Engineer: The target is an XRE family transcriptional regulator from Macrococcus.

Target sequence: MDNAQIMAAIKYHRENLGYTSSEVADAIGYDVSKYSRLENNKQPILGSEMVSIAQLFNMTLDELIHIPTRKR

Starting nanobody, numbered sequentially along its chain: EVQLQASGGGLVQPGGSLRLSCAASGITVSDAFMSWYRQAPGKQREVVATINTGGRTNYQDSVEGRFTISRDMAKNTVYLQMNSLKPEDTAVYFCNAVIIGGGISNYWGQGTQVTVSS

Co-folded model of the target and the binder:
Amino acid sequence: MDNAQIMAAIKYHRENLGYTSSEVADAIGYDVSKYSRLENNKQPILGSEMVSIAQLFNMTLDELIHIPTRKR
Amino acid sequence: EVQLQASGGGLVQPGGSLRLSCAASGITVSDAFMSWYRQAPGKQREVVATINTGGRTNYQDSVEGRFTISRDMAKNTVYLQMNSLKPEDTAVYFCNAVIIGGGISNYWGQGTQVTVSS
């Protein structure tokens, strides 16, 4: 899967949890403009950034990078 | 020591109501991003409702209009008012607190069972 698919999943989860971009940026030590570049695919996400976001969202990395299916 | 004590679950008929409570100690609920999650048998845990430090709420689409998250600062407690309950709402419900500052602190309560069945 590519960076765009990863960031689409992260955005889905951020919105579903009710975090703003500013809140996620703050949690990982970035200003909101740097986080915005990550979320809009202007810069590839680093593994360390994914780990921090996964921790914030209460998810495993596998959960973070996939949008849940409607059925189990 | 941080503790989140979830309670208020039970068996209820479709269309009924329940109010879940999450009593917090060791943290102040207004300092945390407070959430209710649920997990049905064989399914992944999912977020149901959130309330941030400023009081902004967010809901999963399937519960919006039926569920209300709120908090009582005097009791240091977060609530989930669940109305118009459906069999699909059957799950174990969990309270979660996330605090941001010098890192991420993440706390979970024990689950409380909600069963919606006739």

Analyst: Every structure and binding effect here is computed, not measured.

Engineer: Is predicted binding better after F33G in the binder's CDR1, or not?

Analyst: It's worse. Binder Phe33 rests against target Tyr19, and with glycine there is no reliable bound pose. Removing the ring probably takes away a surface that helps seat the binder.

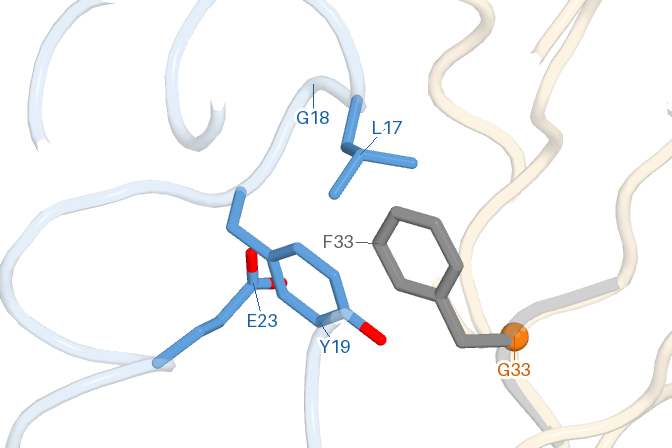
F33G is overlaid on the earlier pose, with the old side chain gray, the new residue orange, and target Leu17, Gly18, Tyr19 and Glu23 blue. These views use one predicted model apiece and draw its polar contacts as dashes; the text counts only contacts that most of the models share.

Engineer: How should R56I, in CDR2, rank against the best design so far?

Analyst: Level with it in predicted binding, so the starting design stays. Binder Arg56 hydrogen-bonds to the target's Gly18 backbone and forms a salt bridge with its Glu23. Isoleucine makes no lasting contact, while binder Ile104 picks up target Ser52. That might compensate, but the contacts don't fully explain the tolerance.

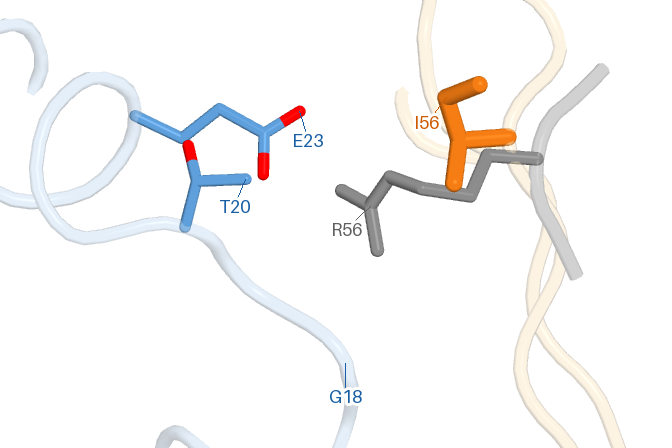
R56I is shown with target Gly18, Thr20 and Glu23.

Engineer: Is binding diminished in the F33Y variant?

Analyst: No, it is predicted to be about the same, and the swap isn't kept. Tyrosine preserves the packing against target Tyr19, and also touches and hydrogen-bonds to target Glu23. The aromatic ring seems to be what counts, with the hydroxyl adding little.

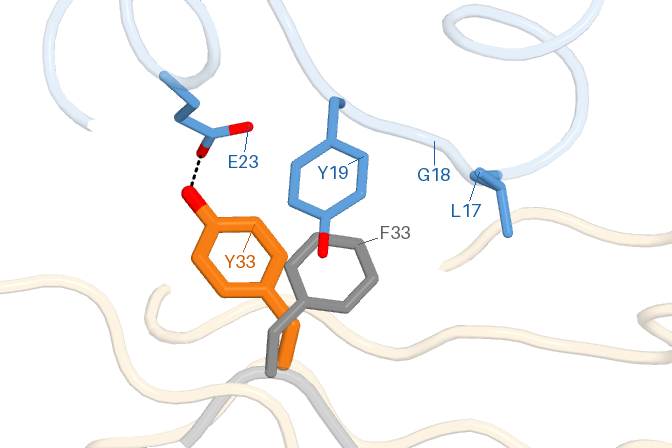
F33Y is shown with target Leu17, Gly18, Tyr19 and Glu23.

Engineer: True or false: N52D, in CDR2, would cost the binder some binding.

Analyst: True, a loss is predicted. Binder Asn52 hydrogen-bonds to target Glu23, whereas the aspartate variant has no dependable pose. Aspartate lacks the amide's donor group and would put a negative charge beside another, which likely explains the loss.

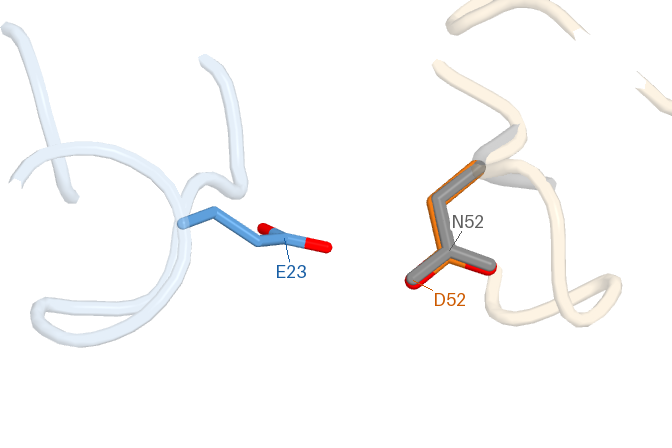
N52D is overlaid on the earlier pose beside target Glu23.

Engineer: Does F33Q make binding better, or not?

Analyst: It makes predicted binding worse. The ring that lies against target Tyr19 is gone, and the binder can't be placed with confidence. Taken with glycine and tyrosine, glutamine suggests that this position needs a flat aromatic face.

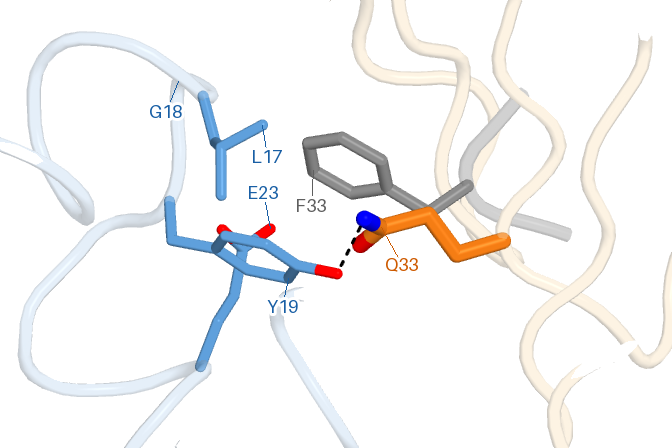
F33Q is shown with target Leu17, Gly18, Tyr19 and Glu23.

Engineer: Where does N106Y, in CDR3, rank against the best design so far?

Analyst: Below it in modelled binding. Binder Asn106 hydrogen-bonds to target Asn58 and the backbone of target Gln55. Tyrosine yields no trustworthy pose, perhaps because its ring is too bulky for this polar spot.

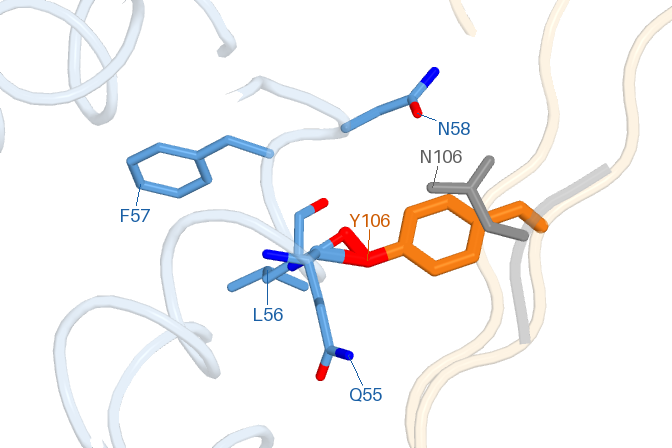
N106Y is shown with target Gln55, Leu56, Phe57 and Asn58.

Engineer: Does N106E diminish binding?

Analyst: Yes, the prediction is weaker binding. Asparagine's links to target Gln55 and Asn58 give way to an uncertain pose. Glutamate is longer, charged and unable to donate a hydrogen bond, any of which could be the trouble.

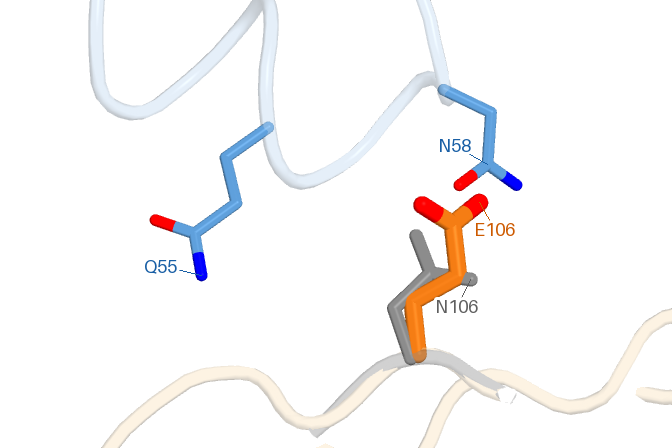
N106E is overlaid on the earlier pose beside target Gln55 and Asn58.

Engineer: True or false: T50R, in CDR2, would cost some binding.

Analyst: False; predicted binding is retained, though without a gain the swap is dropped. Binder Thr50 touches target Leu17 and hydrogen-bonds to its backbone. Arginine instead lies against target Tyr19 and hydrogen-bonds to it, while binder Ile104 gains target Ser52. It looks like an even trade.

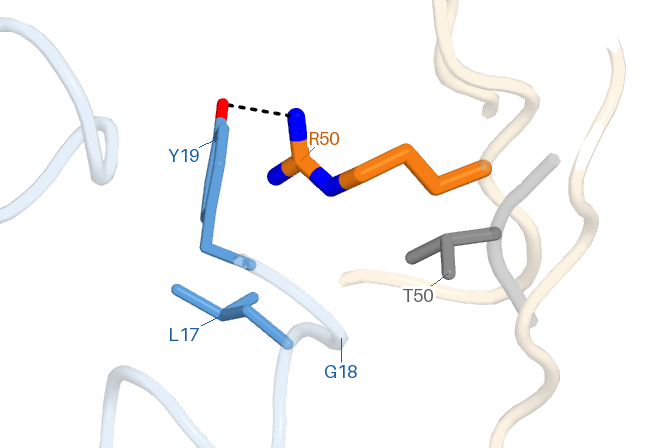
T50R is shown with target Leu17, Gly18 and Tyr19.

Engineer: Is binding better after T50M, or not?

Analyst: Better, yes, in the prediction, and this becomes the best design so far. Methionine gives up threonine's hydrogen bond and packing at target Leu17 and settles against target Gly18. Glycine leaves its backbone exposed, and a flexible nonpolar side chain may cover that surface well.

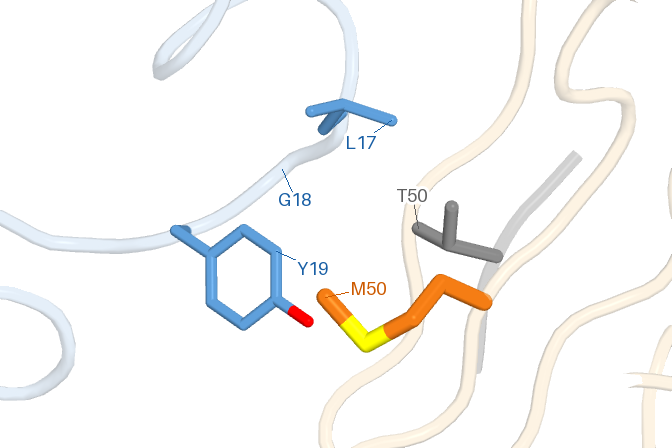
T50M is shown with target Leu17, Gly18 and Tyr19.

Engineer: How does adding N106S rank against that design?

Analyst: Above it in predicted binding, so T50M/N106S carries forward. In the Met50 design, binder Asn106 hydrogen-bonds only to target Asn58, and serine keeps that bond. The contacts alone don't explain the gain, but alongside tyrosine and glutamate it suggests that a small, neutral polar residue fits best.

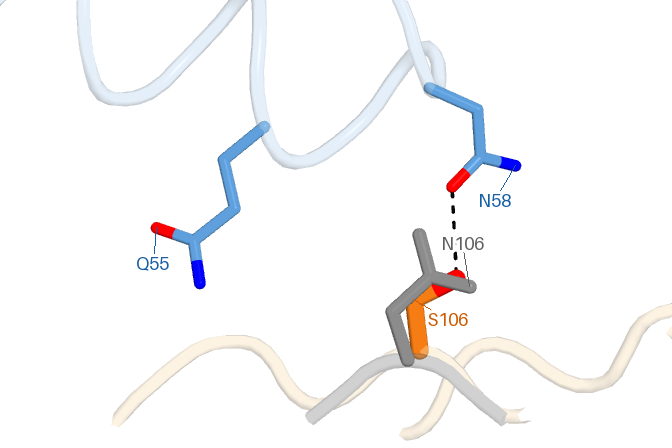
N106S is shown with target Gln55 and Asn58.

Engineer: Is binding diminished in the M50N variant?

Analyst: Yes, predicted binding is greatly diminished. Asparagine trades the packing against target Gly18 for a hydrogen bond to the target's Leu17 backbone, and binder Phe33 loses a contact it has by now with target Glu23. Threonine makes that backbone bond too, so it appears a poor substitute for methionine's fit.

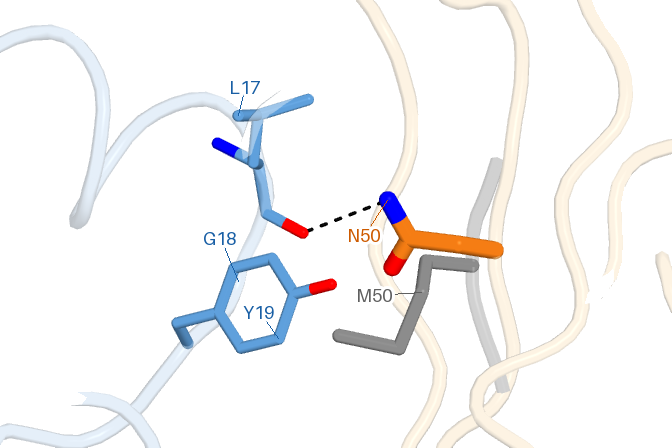
M50N is shown with target Leu17, Gly18 and Tyr19.

Engineer: True or false: M50I would cost the binder some binding.

Analyst: True, modelled binding falls. Isoleucine meets target Tyr19 instead of Gly18. Binder Asn52 gains packing against target Glu23, and binder Val98 replaces Ile100 against target Leu56. Being nonpolar apparently isn't enough, and the shorter, branched side chain may not reach where methionine does.

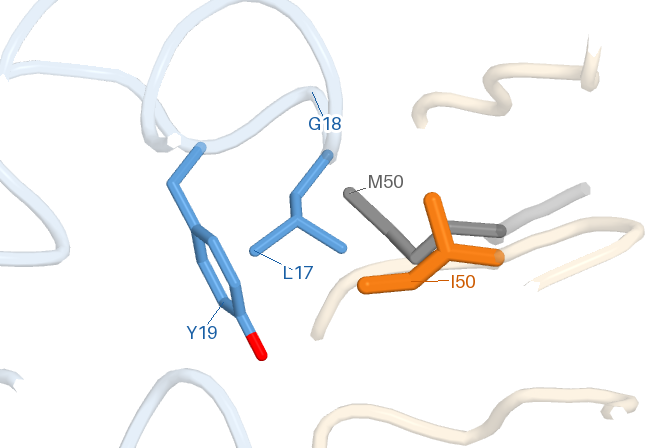
M50I is shown with target Leu17, Gly18 and Tyr19.

Engineer: Is binding better with R56K, or not?

Analyst: It's predicted to be far worse. Lysine keeps the positive charge, yet no convincing pose emerges. Arginine's broad guanidinium group may span the target's Gly18 backbone and Glu23 as lysine cannot. Since the starting design tolerates isoleucine, though, any such need may depend on the other swaps now present.

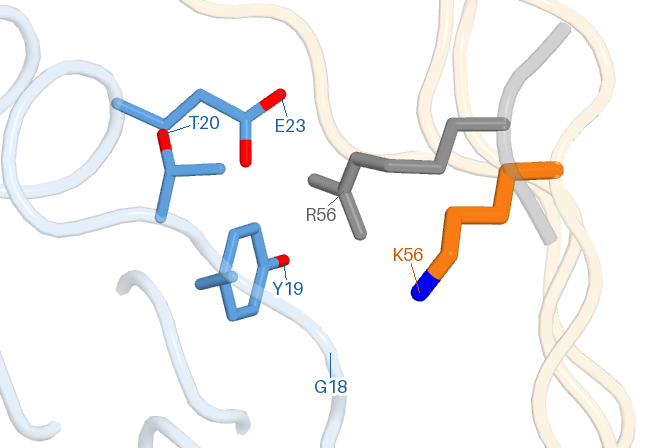
R56K is shown with target Gly18, Tyr19, Thr20 and Glu23.

Engineer: How should I104P, in CDR3, rank against the best design so far?

Analyst: Far below it in computed binding. Binder Ile104 nestles against target Ala27, Gln55 and Leu56, and with proline the pose is unresolved. Proline offers less nonpolar reach and constrains the backbone, so it could spoil both the packing and the loop's shape.

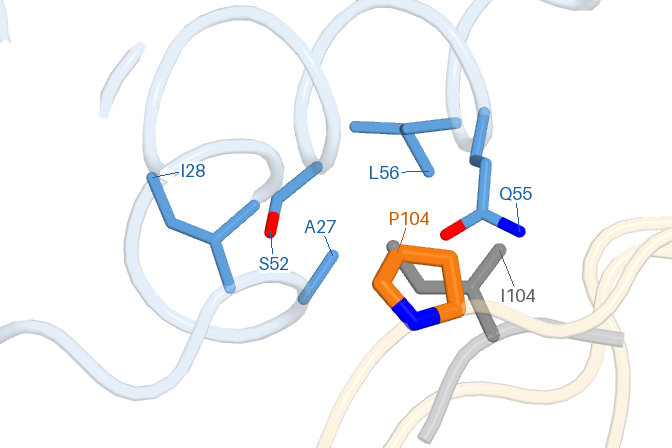
I104P is shown with target Ala27, Ile28, Ser52, Gln55 and Leu56.

Engineer: Is binding diminished by I100V, also in CDR3?

Analyst: No; it is predicted to be enhanced, making T50M/I100V/N106S the best design so far. Binder Ile100 touches target Ala27 and Leu56, while valine touches only Ala27. Losing a contact doesn't explain a gain, though the smaller side chain might let the loop sit more comfortably.

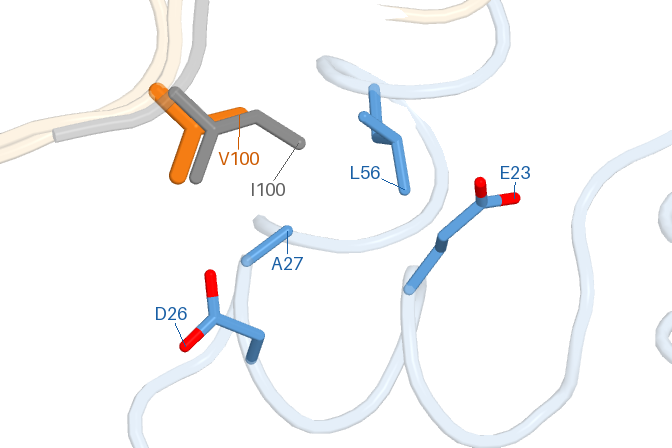
I100V is shown with target Glu23, Asp26, Ala27 and Leu56.

Engineer: True or false: R56Q would cost some binding.

Analyst: True, and the predicted loss is large. Glutamine holds no stable contact in place of arginine's bonds to target Gly18 and Glu23. The binder shifts, and its Ile104 loses contact with target Ser52. Arginine seems to anchor these later designs, although why the starting design can do without it remains unclear.

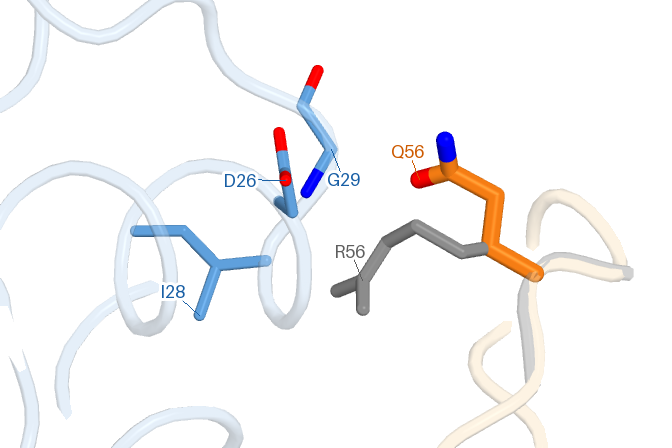
R56Q is shown with the earlier binder overlaid on the new pose, beside target Asp26, Ile28 and Gly29.

Engineer: Which design is best overall?

Analyst: T50M/I100V/N106S, which has a confidently modelled interface and is predicted to bind far better than the start.

Its sequence is: EVQLQASGGGLVQPGGSLRLSCAASGITVSDAFMSWYRQAPGKQREVVAMINTGGRTNYQDSVEGRFTISRDMAKNTVYLQMNSLKPEDTAVYFCNAVIVGGGISSYWGQGTQVTVSS

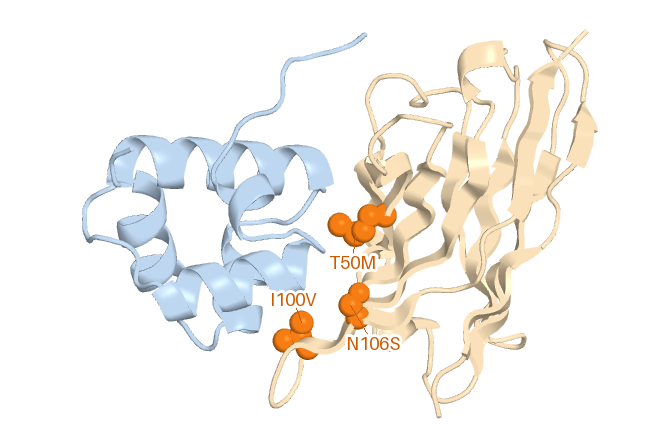
The whole final complex shows the target in pale blue and the binder in pale orange, with the T50M/I100V/N106S side chains as orange spheres.

Engineer: What does this target want from a binder?

Analyst: Around the target's Leu17 to Glu23 stretch, the predictions favor an aromatic ring at binder position 33 against Tyr19, flexible nonpolar methionine at 50 over Gly18, and a neutral hydrogen-bond donor at 52 facing Glu23. They also favor arginine at binder position 56, at least in the improved designs.

Against the target's helical Ala27, Ser52, Gln55 and Leu56, they favor nonpolar CDR3 residues, with valine at 100 and isoleucine at 104. Target Asn58 is best met by a small polar serine at binder position 106. Binder Tyr37, Arg45, Asn96 and Trp108 also contact that residue, though no swap tests them.

On the binder, the predictions argue against losing the ring at 33, an acid at 52 or 106, bulk at 106, proline at 104, asparagine or isoleucine in place of Met50, and lysine or glutamine in place of Arg56. They tend to reward a side chain's fit more than an added hydrogen bond.